# Side-chain swaps in a nanobody against a LysR-type HTH domain protein

The starting design was a nanobody modelled against the helices of an HTH lysR-type domain-containing protein from Eubacteriales.

Target sequence: MTIQQIQYFLMAAEKMSFTETAKVMYVSQPAVSRQISLLEEEIGLELFRRNKSTLQLTGAGERLVAFFSKTFQEYREIRNELKTDAHKLSGVVTLGSTAVG

Starting nanobody: QVQLQESGGGLVQAGGSLRLSCAASGTSFSGDAMGWYRQAPGKQREWVAGITSVGVPFYADFVKGRFTISRDNAKNTVFLQMNSLKPEDTAVYYCNRISFNPYEDDAPWGKGTQVTVSS

In silico complex, binder last:
């Protein structure tokens, strides 16, 4: 499972279209379709139903959209906290005429 | 530059309902997925619900059918209907654009709207 596969999955859920996902991600539609299929195979569940001209999320797909959206948000929150703490520590080290390491 | 204004919060008894609104100005969110988030004191902000640009809703597990997200793209507005409220739903509620790129920074957050659920 890769972050790129998750991004393709989330974008496809947003656009409800592999073609539009491919455009936004600057890749071919077959590449999007293949990576999402590999993600489904690894998970062991279909995340999309692929009707003739329509794309729909399955129940598993809906739950994983929610999960990955939450996870990406939590990552950004933690990253921002760590950057703030690193700036405070770096600021303390570089204060005055003497830096401490 | 986007400005977000959340409204509709307040004090409600357990089992009650509230309808939150999120108005965006400065730019349209009609092409973006939009979400509701909440933050209780001493906790990290957590995702509650989202809605795609084409109107497909999705929810965190703790919602369990109690909340309904919707959008009105003509008014550049997103809503959260909250039913069967519980004391653990007490938090400041925020709306924002959902980013599906974990390396992208969040769009600026609004002030949020306080929801307080008494037992």
């Amino acid at each position: 499972m890769t972050i790129q596969q998750i991004q393709y999955f989330l974008m496809a859920a947003e656009k409800m279209s592999f073609t539009e996902t491919a455009k936004v991600m600057y890749v071919s539609q077959p590449a999007v379709s293949r990576q999402i299929s590999l993600l489904e195979e690894e998970i062991g569940l279909e995340l999309f139903r692929r009707n003739k001209s329509t794309l729909q999320l399955t129940g598993a797909g809906e739950r994983l959209v929610a999960f990955f959206s939450k996870t990406f948000q939590e990552y950004r929150e933690i990253r921002n906290e760590l950057k703030t703490d690193a700036h405070k520590l770096s600021g303390v080290v570089t204060l005055g005429s003497t830096a401490v390491g | 530059q986007v400005q977000l204004q959340e409204s509709g919060g307040g004090l409600v008894q357990a089992g009650g309902s509230l309808r939150l609104s999120c108005a965006a100005s400065g730019t349209s969110f009609s092409g973006d997925a939009m979400g509701w988030y909440r933050q209780a004191p001493g906790k990290q902000r957590e995702w509650v619900a989202g809605i795609t640009s084409v109107g497909v809703p999705f929810y965190a597990d703790f919602v369990k059918g109690r909340f309904t997200i919707s959008r009105d793209n003509a008014k550049n507005t997103v809503f959260l209907q909250m039913n069967s409220l519980k004391p653990e739903d007490t938090a400041v509620y925020y709306c924002n654009r959902i980013s599906f790129n974990p390396y992208e920074d969040d769009a600026p957050w609004g002030k949020g709207t306080q929801v307080t659920v008494s037992s």

Numbering runs sequentially along each chain and follows no antibody scheme. The binder's CDR2 lay against target E14, V65 and A66, while its CDR3 reached from target I3, Q7 and L10 to R76 and R79. In the framework, W47 rested on target A66 and K70, and R45 formed a salt bridge with target E77. All structures and outcomes described here were computed, and none was tested by experiment.

## Y103F

In CDR3, Y103 lay against target I3, its backbone hydrogen-bonded to target R79. The predicted binding outlook for Y103F was neutral, and the starting design remained the incumbent. Phenylalanine kept both interactions, suggesting that the hydroxyl added little.

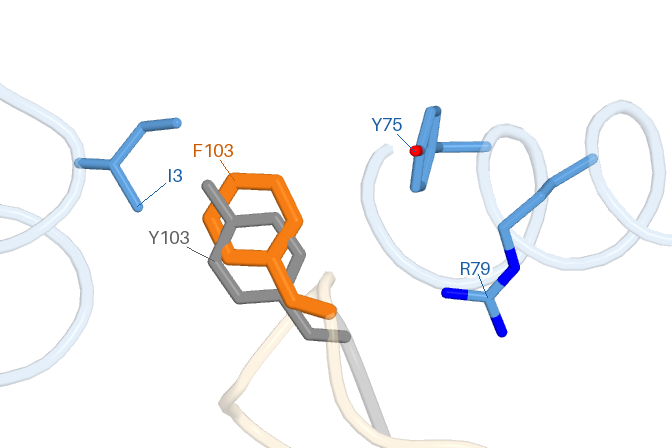
Y103F beside target I3, Y75 and R79, with the old side chain in gray, the new one in orange and target residues in blue. Only one of the repeated predictions is pictured each time, with dashes for its possible hydrogen bonds; only those that persist from model to model count as bonds in the text.

## S99G/P102W/Y103N

In CDR3, the S99 backbone bonded to target R76, P102 nestled against target I3, Q7 and F72, and Y103 also met I3. Were the binder to take on these swaps, the predicted result would be a loss of binding. The mutant could not be placed reliably. Tryptophan may have overfilled the proline site, but that swap was not isolated.

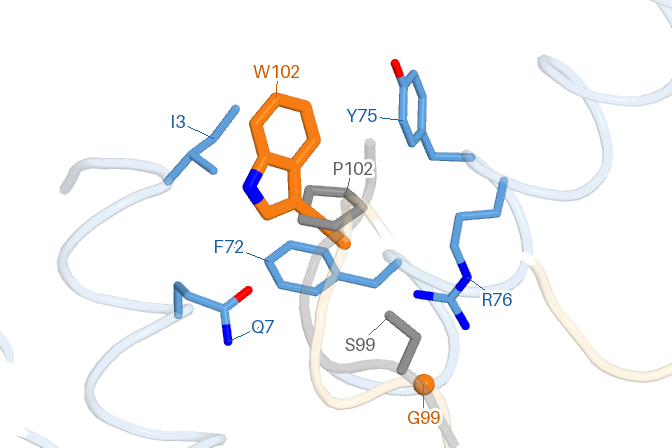
P102W and S99G with target I3, Q7, F72, Y75 and R76.

## S53E

S53 in CDR2 hydrogen-bonded to target E14 through both backbone and side chain. The S53E mutant was predicted to be less able to bind. No dependable pose emerged, though repulsion between the new carboxylate and target E14 was a plausible cause.

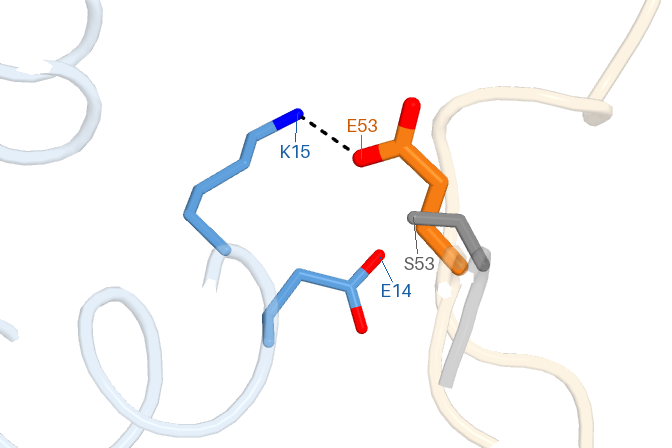
S53E with target E14 and K15.

## T52I

T52 in CDR2 rested against target E14. After T52I, the binder was expected to hold the target more tightly, and this mutant became the incumbent. Isoleucine met target V65, probably a favorable nonpolar pairing. The pose also shifted: framework Q44 exchanged target E81 for T84 as its hydrogen-bond partner, and the W47 backbone bonded to target E77.

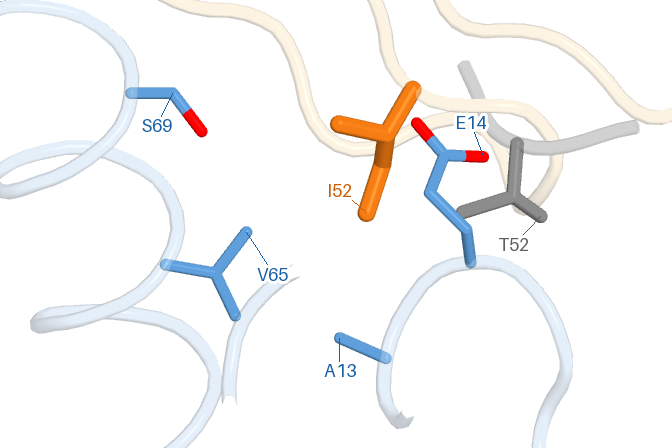
T52I with target A13, E14, V65 and S69.

## F58Q/Y59F/N101D

In CDR2, F58 covered target A66, S69 and K70, and Y59 grazed K70, while N101 in CDR3 had no steady partner. The computed binding call for the three swaps was a large loss. No reliable pose was found. Removing the ring at position 58 may have cost packing, although the other swaps could have contributed.

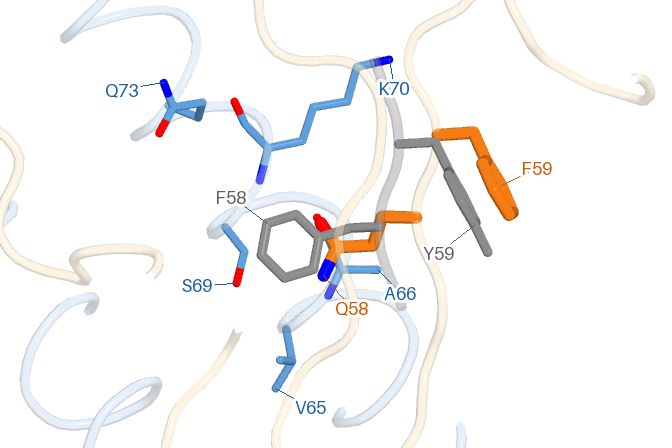
F58Q and Y59F with target V65, A66, S69, K70 and Q73.

## A107G

A107 in CDR3 made no lasting contact with the target. The modelled outlook for A107G was neutral, and the incumbent stood. Glycine made none either, so the methyl group appeared dispensable.

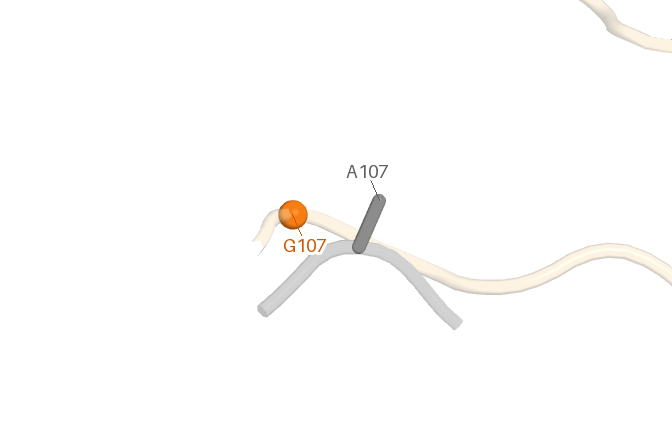
A107G, with no target residue near enough to be drawn.

## I52T/I98F/S99Y

I52 in CDR2 touched target V65. In CDR3, I98 lay on target Q73 and the S99 backbone bonded to target R76. Were the binder to adopt all three swaps, a large loss of binding would be expected. The mutant's placement was uncertain. It undid the favorable T52I swap, and the added rings may also have crowded CDR3.

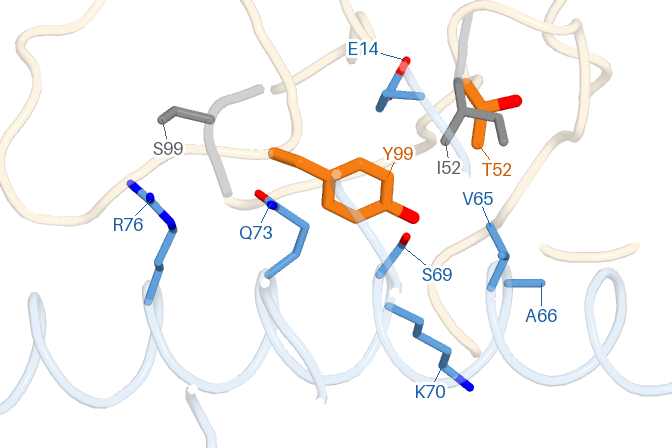
S99Y and I52T laid onto the earlier design's pose, with target E14, V65, Q73 and R76 among the residues drawn.

## I52N

I52 gave CDR2 a nonpolar contact with target V65. The I52N mutant was predicted to be far less able to bind. In a shifted pose, asparagine hydrogen-bonded to the backbone of target A13 and leaned on E14. That polar bond apparently could not replace hydrophobic packing against target V65.

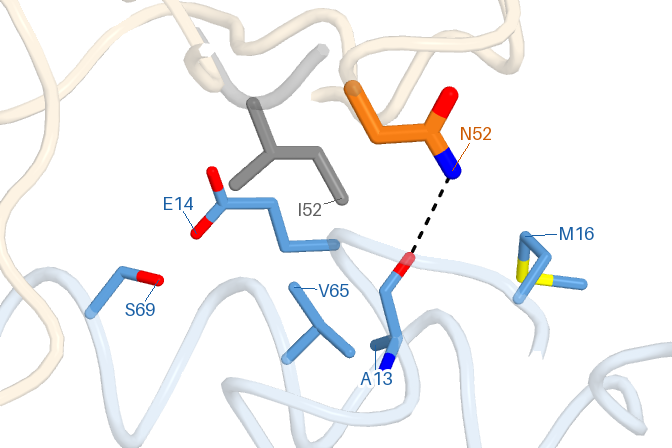
I52N with target A13, E14, M16, V65 and S69.

## S99D

S99 in CDR3 engaged target R76 through its own backbone. After S99D, the modelled binder held on about as tightly as the incumbent, which was retained. The backbone bond persisted and no salt bridge appeared, which may explain why an acid near this arginine brought no benefit.

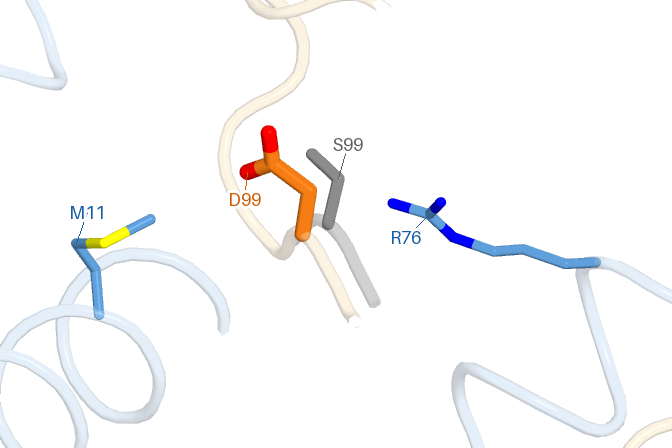
S99D with target M11 and R76.

## I52F/V54R/Y103F

In CDR2, I52 contacted target V65 and V54 contacted target M16, while Y103 in CDR3 had no stable partner in the incumbent's pose. The computed call for these swaps was a gain, and the mutant became the incumbent.

The pose shifted, with F52 spanning target A13, E14 and V65. R54 stayed against target M16 and added hydrogen bonds to the backbone of target A13 and E14. F103 lay against target I3 and Y75, its backbone bonded to target R79. Broader aromatic packing and arginine's ability to donate hydrogen bonds to carbonyls near a helix end may both have helped, but no single swap could be credited.

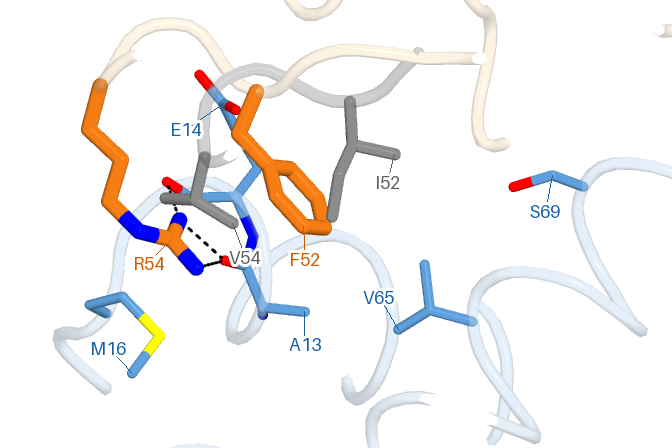
I52F and V54R with target A13, E14, M16, V65 and S69.

## D32H

D32 in CDR1 only brushed target E14. The predicted outlook for D32H was neutral, and the swap was not kept. Histidine was equally peripheral, suggesting that there had been little repulsion between the acids to relieve.

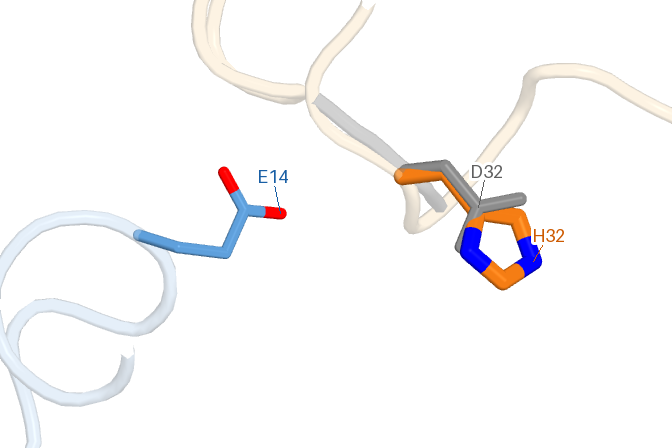
D32H with target E14.

## P57T/S99N/E104P

P57 in CDR2 had no steady contact. In CDR3, the S99 backbone bonded to target R76, and E104 skimmed target R76 and R79. Were the binder to carry these swaps, the predicted result would be much weaker binding.

N99 kept the backbone bond, while T57 and P104 only grazed target A66 and R76, respectively. The pose moved, however, parting framework Y37 from target Q73 and framework Q44 from target E77 and E81. Removing one proline and adding another may have reshaped the loops.

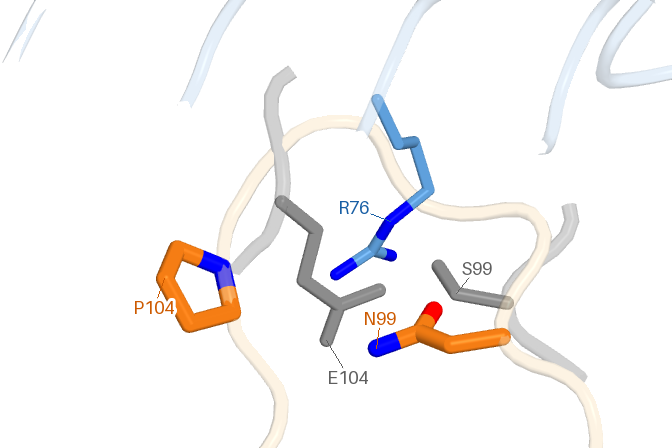
S99N and E104P with target R76.

## F52R/R54K/F58I

Within CDR2, F52 covered target A13, E14 and V65, R54 bonded to the target backbone beside M16, and F58 also met V65. The triple mutant was expected to be far less able to bind. It had no trustworthy pose. Placing a charge against target V65 was one possible cause, inseparable here from the other swaps.

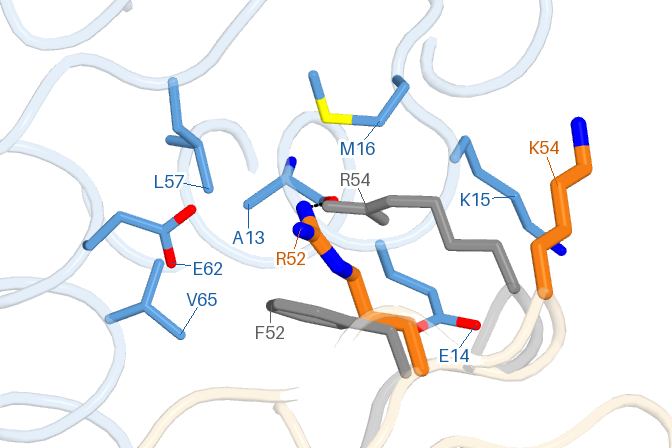
F52R and R54K with target residues including A13, E14, M16 and V65.

## D32K/F52W/D105W

D32 in CDR1 lightly touched target E14, F52 in CDR2 bridged target A13, E14 and V65, and D105 in CDR3 formed a salt bridge with target R79. After these swaps, the binder was predicted to hold on far more loosely than the incumbent. Its position could not be settled. Tryptophan at 105 could not supply the charge pair, and at 52 it may have been too bulky.

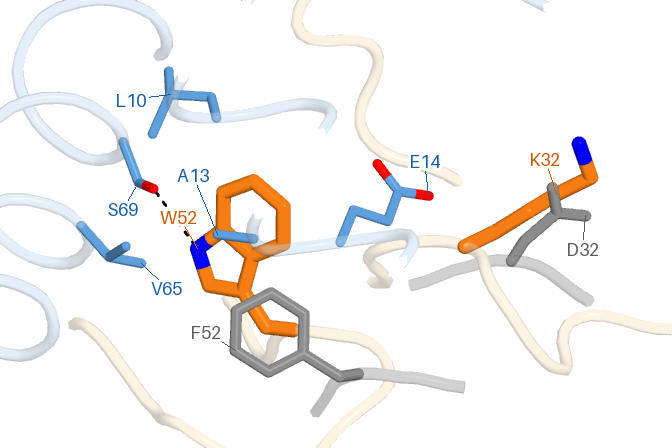
F52W and D32K with target L10, A13, E14, V65 and S69.

## E104G

E104 in CDR3 made only glancing contact with target R76 and R79. The computed call for E104G was a loss. The glycine backbone gained a hydrogen bond to target R79, but binder N101 left target Q7 and binder F103 left target Y75. Added flexibility may have loosened the neighboring packing.

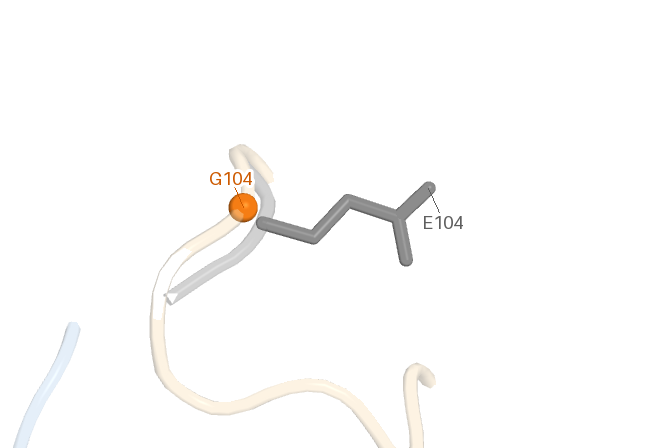
E104G, with no target residue close enough to appear.

## G31S

G31 in CDR1 sat at the fringe of target E14 and K15. The modelled outlook for G31S was neutral, leaving the incumbent in place. Serine remained just as marginal, and its hydroxyl apparently found no useful partner.

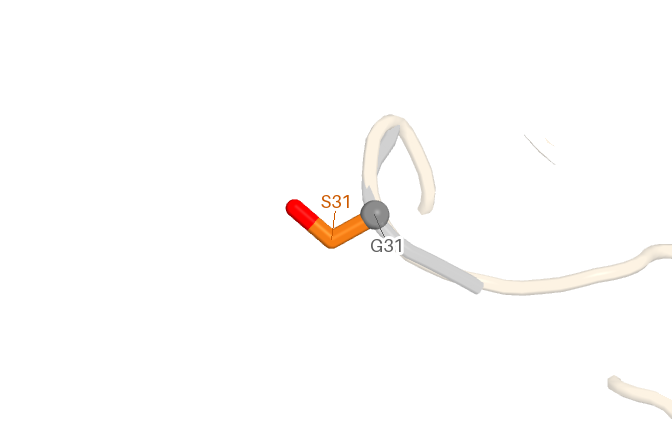
G31S, with no target residue within drawing range.

## F103W

F103 in CDR3 lay against target I3 and Y75, with a backbone bond to target R79. Were the binder to take on F103W, weaker binding would be expected. Tryptophan retained target I3 and R79 but lost Y75, and binder N101 slipped off target Q7. The larger ring probably fitted this surface less well.

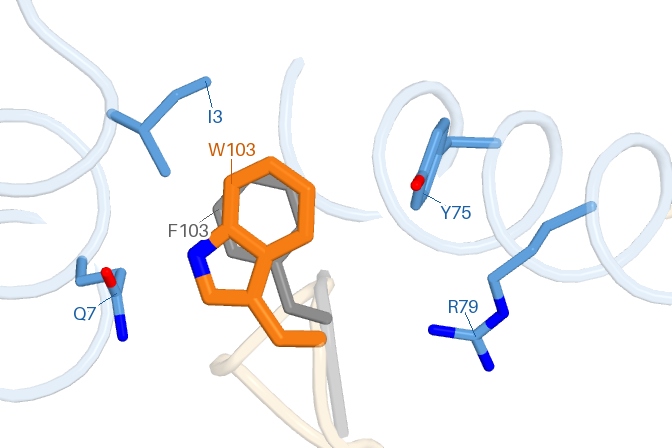
F103W with target I3, Q7, Y75 and R79.

## N101L

N101 in CDR3 rested on target Q7 and bonded through its backbone to target R76. N101L was predicted to leave the binder far less able to bind. Leucine instead met target M11 and M25, while framework Q44 and R45 lost their packing against target E77. The hydrophobic side chain may have drawn the loop toward the methionines at the expense of the wider interface.

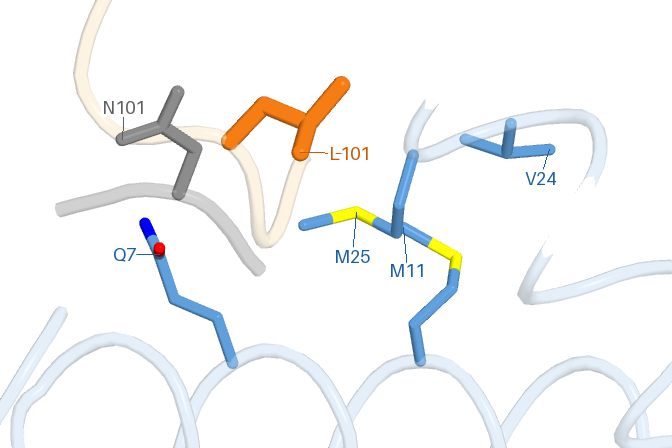
N101L with target Q7, M11, V24 and M25.

## F52L

F52 in CDR2 extended across target A13, E14 and V65. After F52L, the modelled binder held on far more loosely than the incumbent. Leucine reached target E14 and V65 but not A13, and framework R45 lost its salt bridge with target E77. Hydrophobicity alone thus seemed insufficient, and the ring's reach may have helped to seat the whole binder.

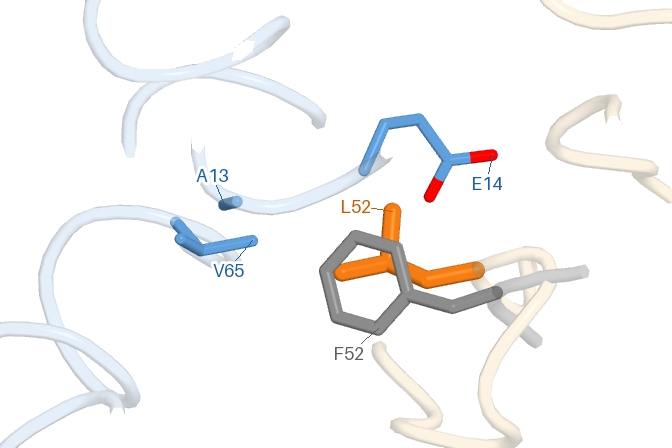
F52L with target A13, E14 and V65.

## T52F/V54R/Y103F relative to the start

The best design arose from T52I followed by I52F/V54R/Y103F. It was predicted to bind far better than the starting design, and its interface was modelled with confidence.

Final nanobody: QVQLQESGGGLVQAGGSLRLSCAASGTSFSGDAMGWYRQAPGKQREWVAGIFSRGVPFYADFVKGRFTISRDNAKNTVFLQMNSLKPEDTAVYYCNRISFNPFEDDAPWGKGTQVTVSS

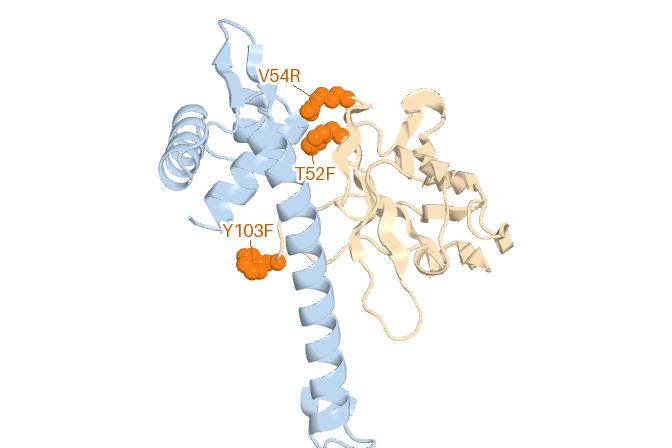
The whole final complex, with the target in pale blue, the binder in pale orange and side chains that differ from the start as orange spheres.

## What the predictions favored

In CDR2, the predictions favored phenylalanine at 52, covering target A13, E14 and V65. Beside it, they favored a small hydrogen-bonding serine at 53 for target E14. Arginine at 54 reached the target backbone, although its contribution was never isolated.

In CDR3, the favored arrangement placed polar N101 on target Q7, compact P102 against target I3, Q7 and F72, and F103 against target I3 and Y75. Tyrosine served equally well at 103 in the starting design. The acids D105 and D106 paired with target R79 and R76, respectively. Binder F58 and F100 and framework Y37, Q44, R45 and W47 completed the modelled interface, though neither they nor the acids were varied alone.

The predictions argued against asparagine or leucine at 52, glutamate at 53, leucine at 101, tryptophan at 103 and glycine at 104. Single swaps at peripheral positions 31, 32 and 107, and at the backbone-bonded position 99, changed little. A new local contact was not enough to improve predicted binding when the packing around it gave way.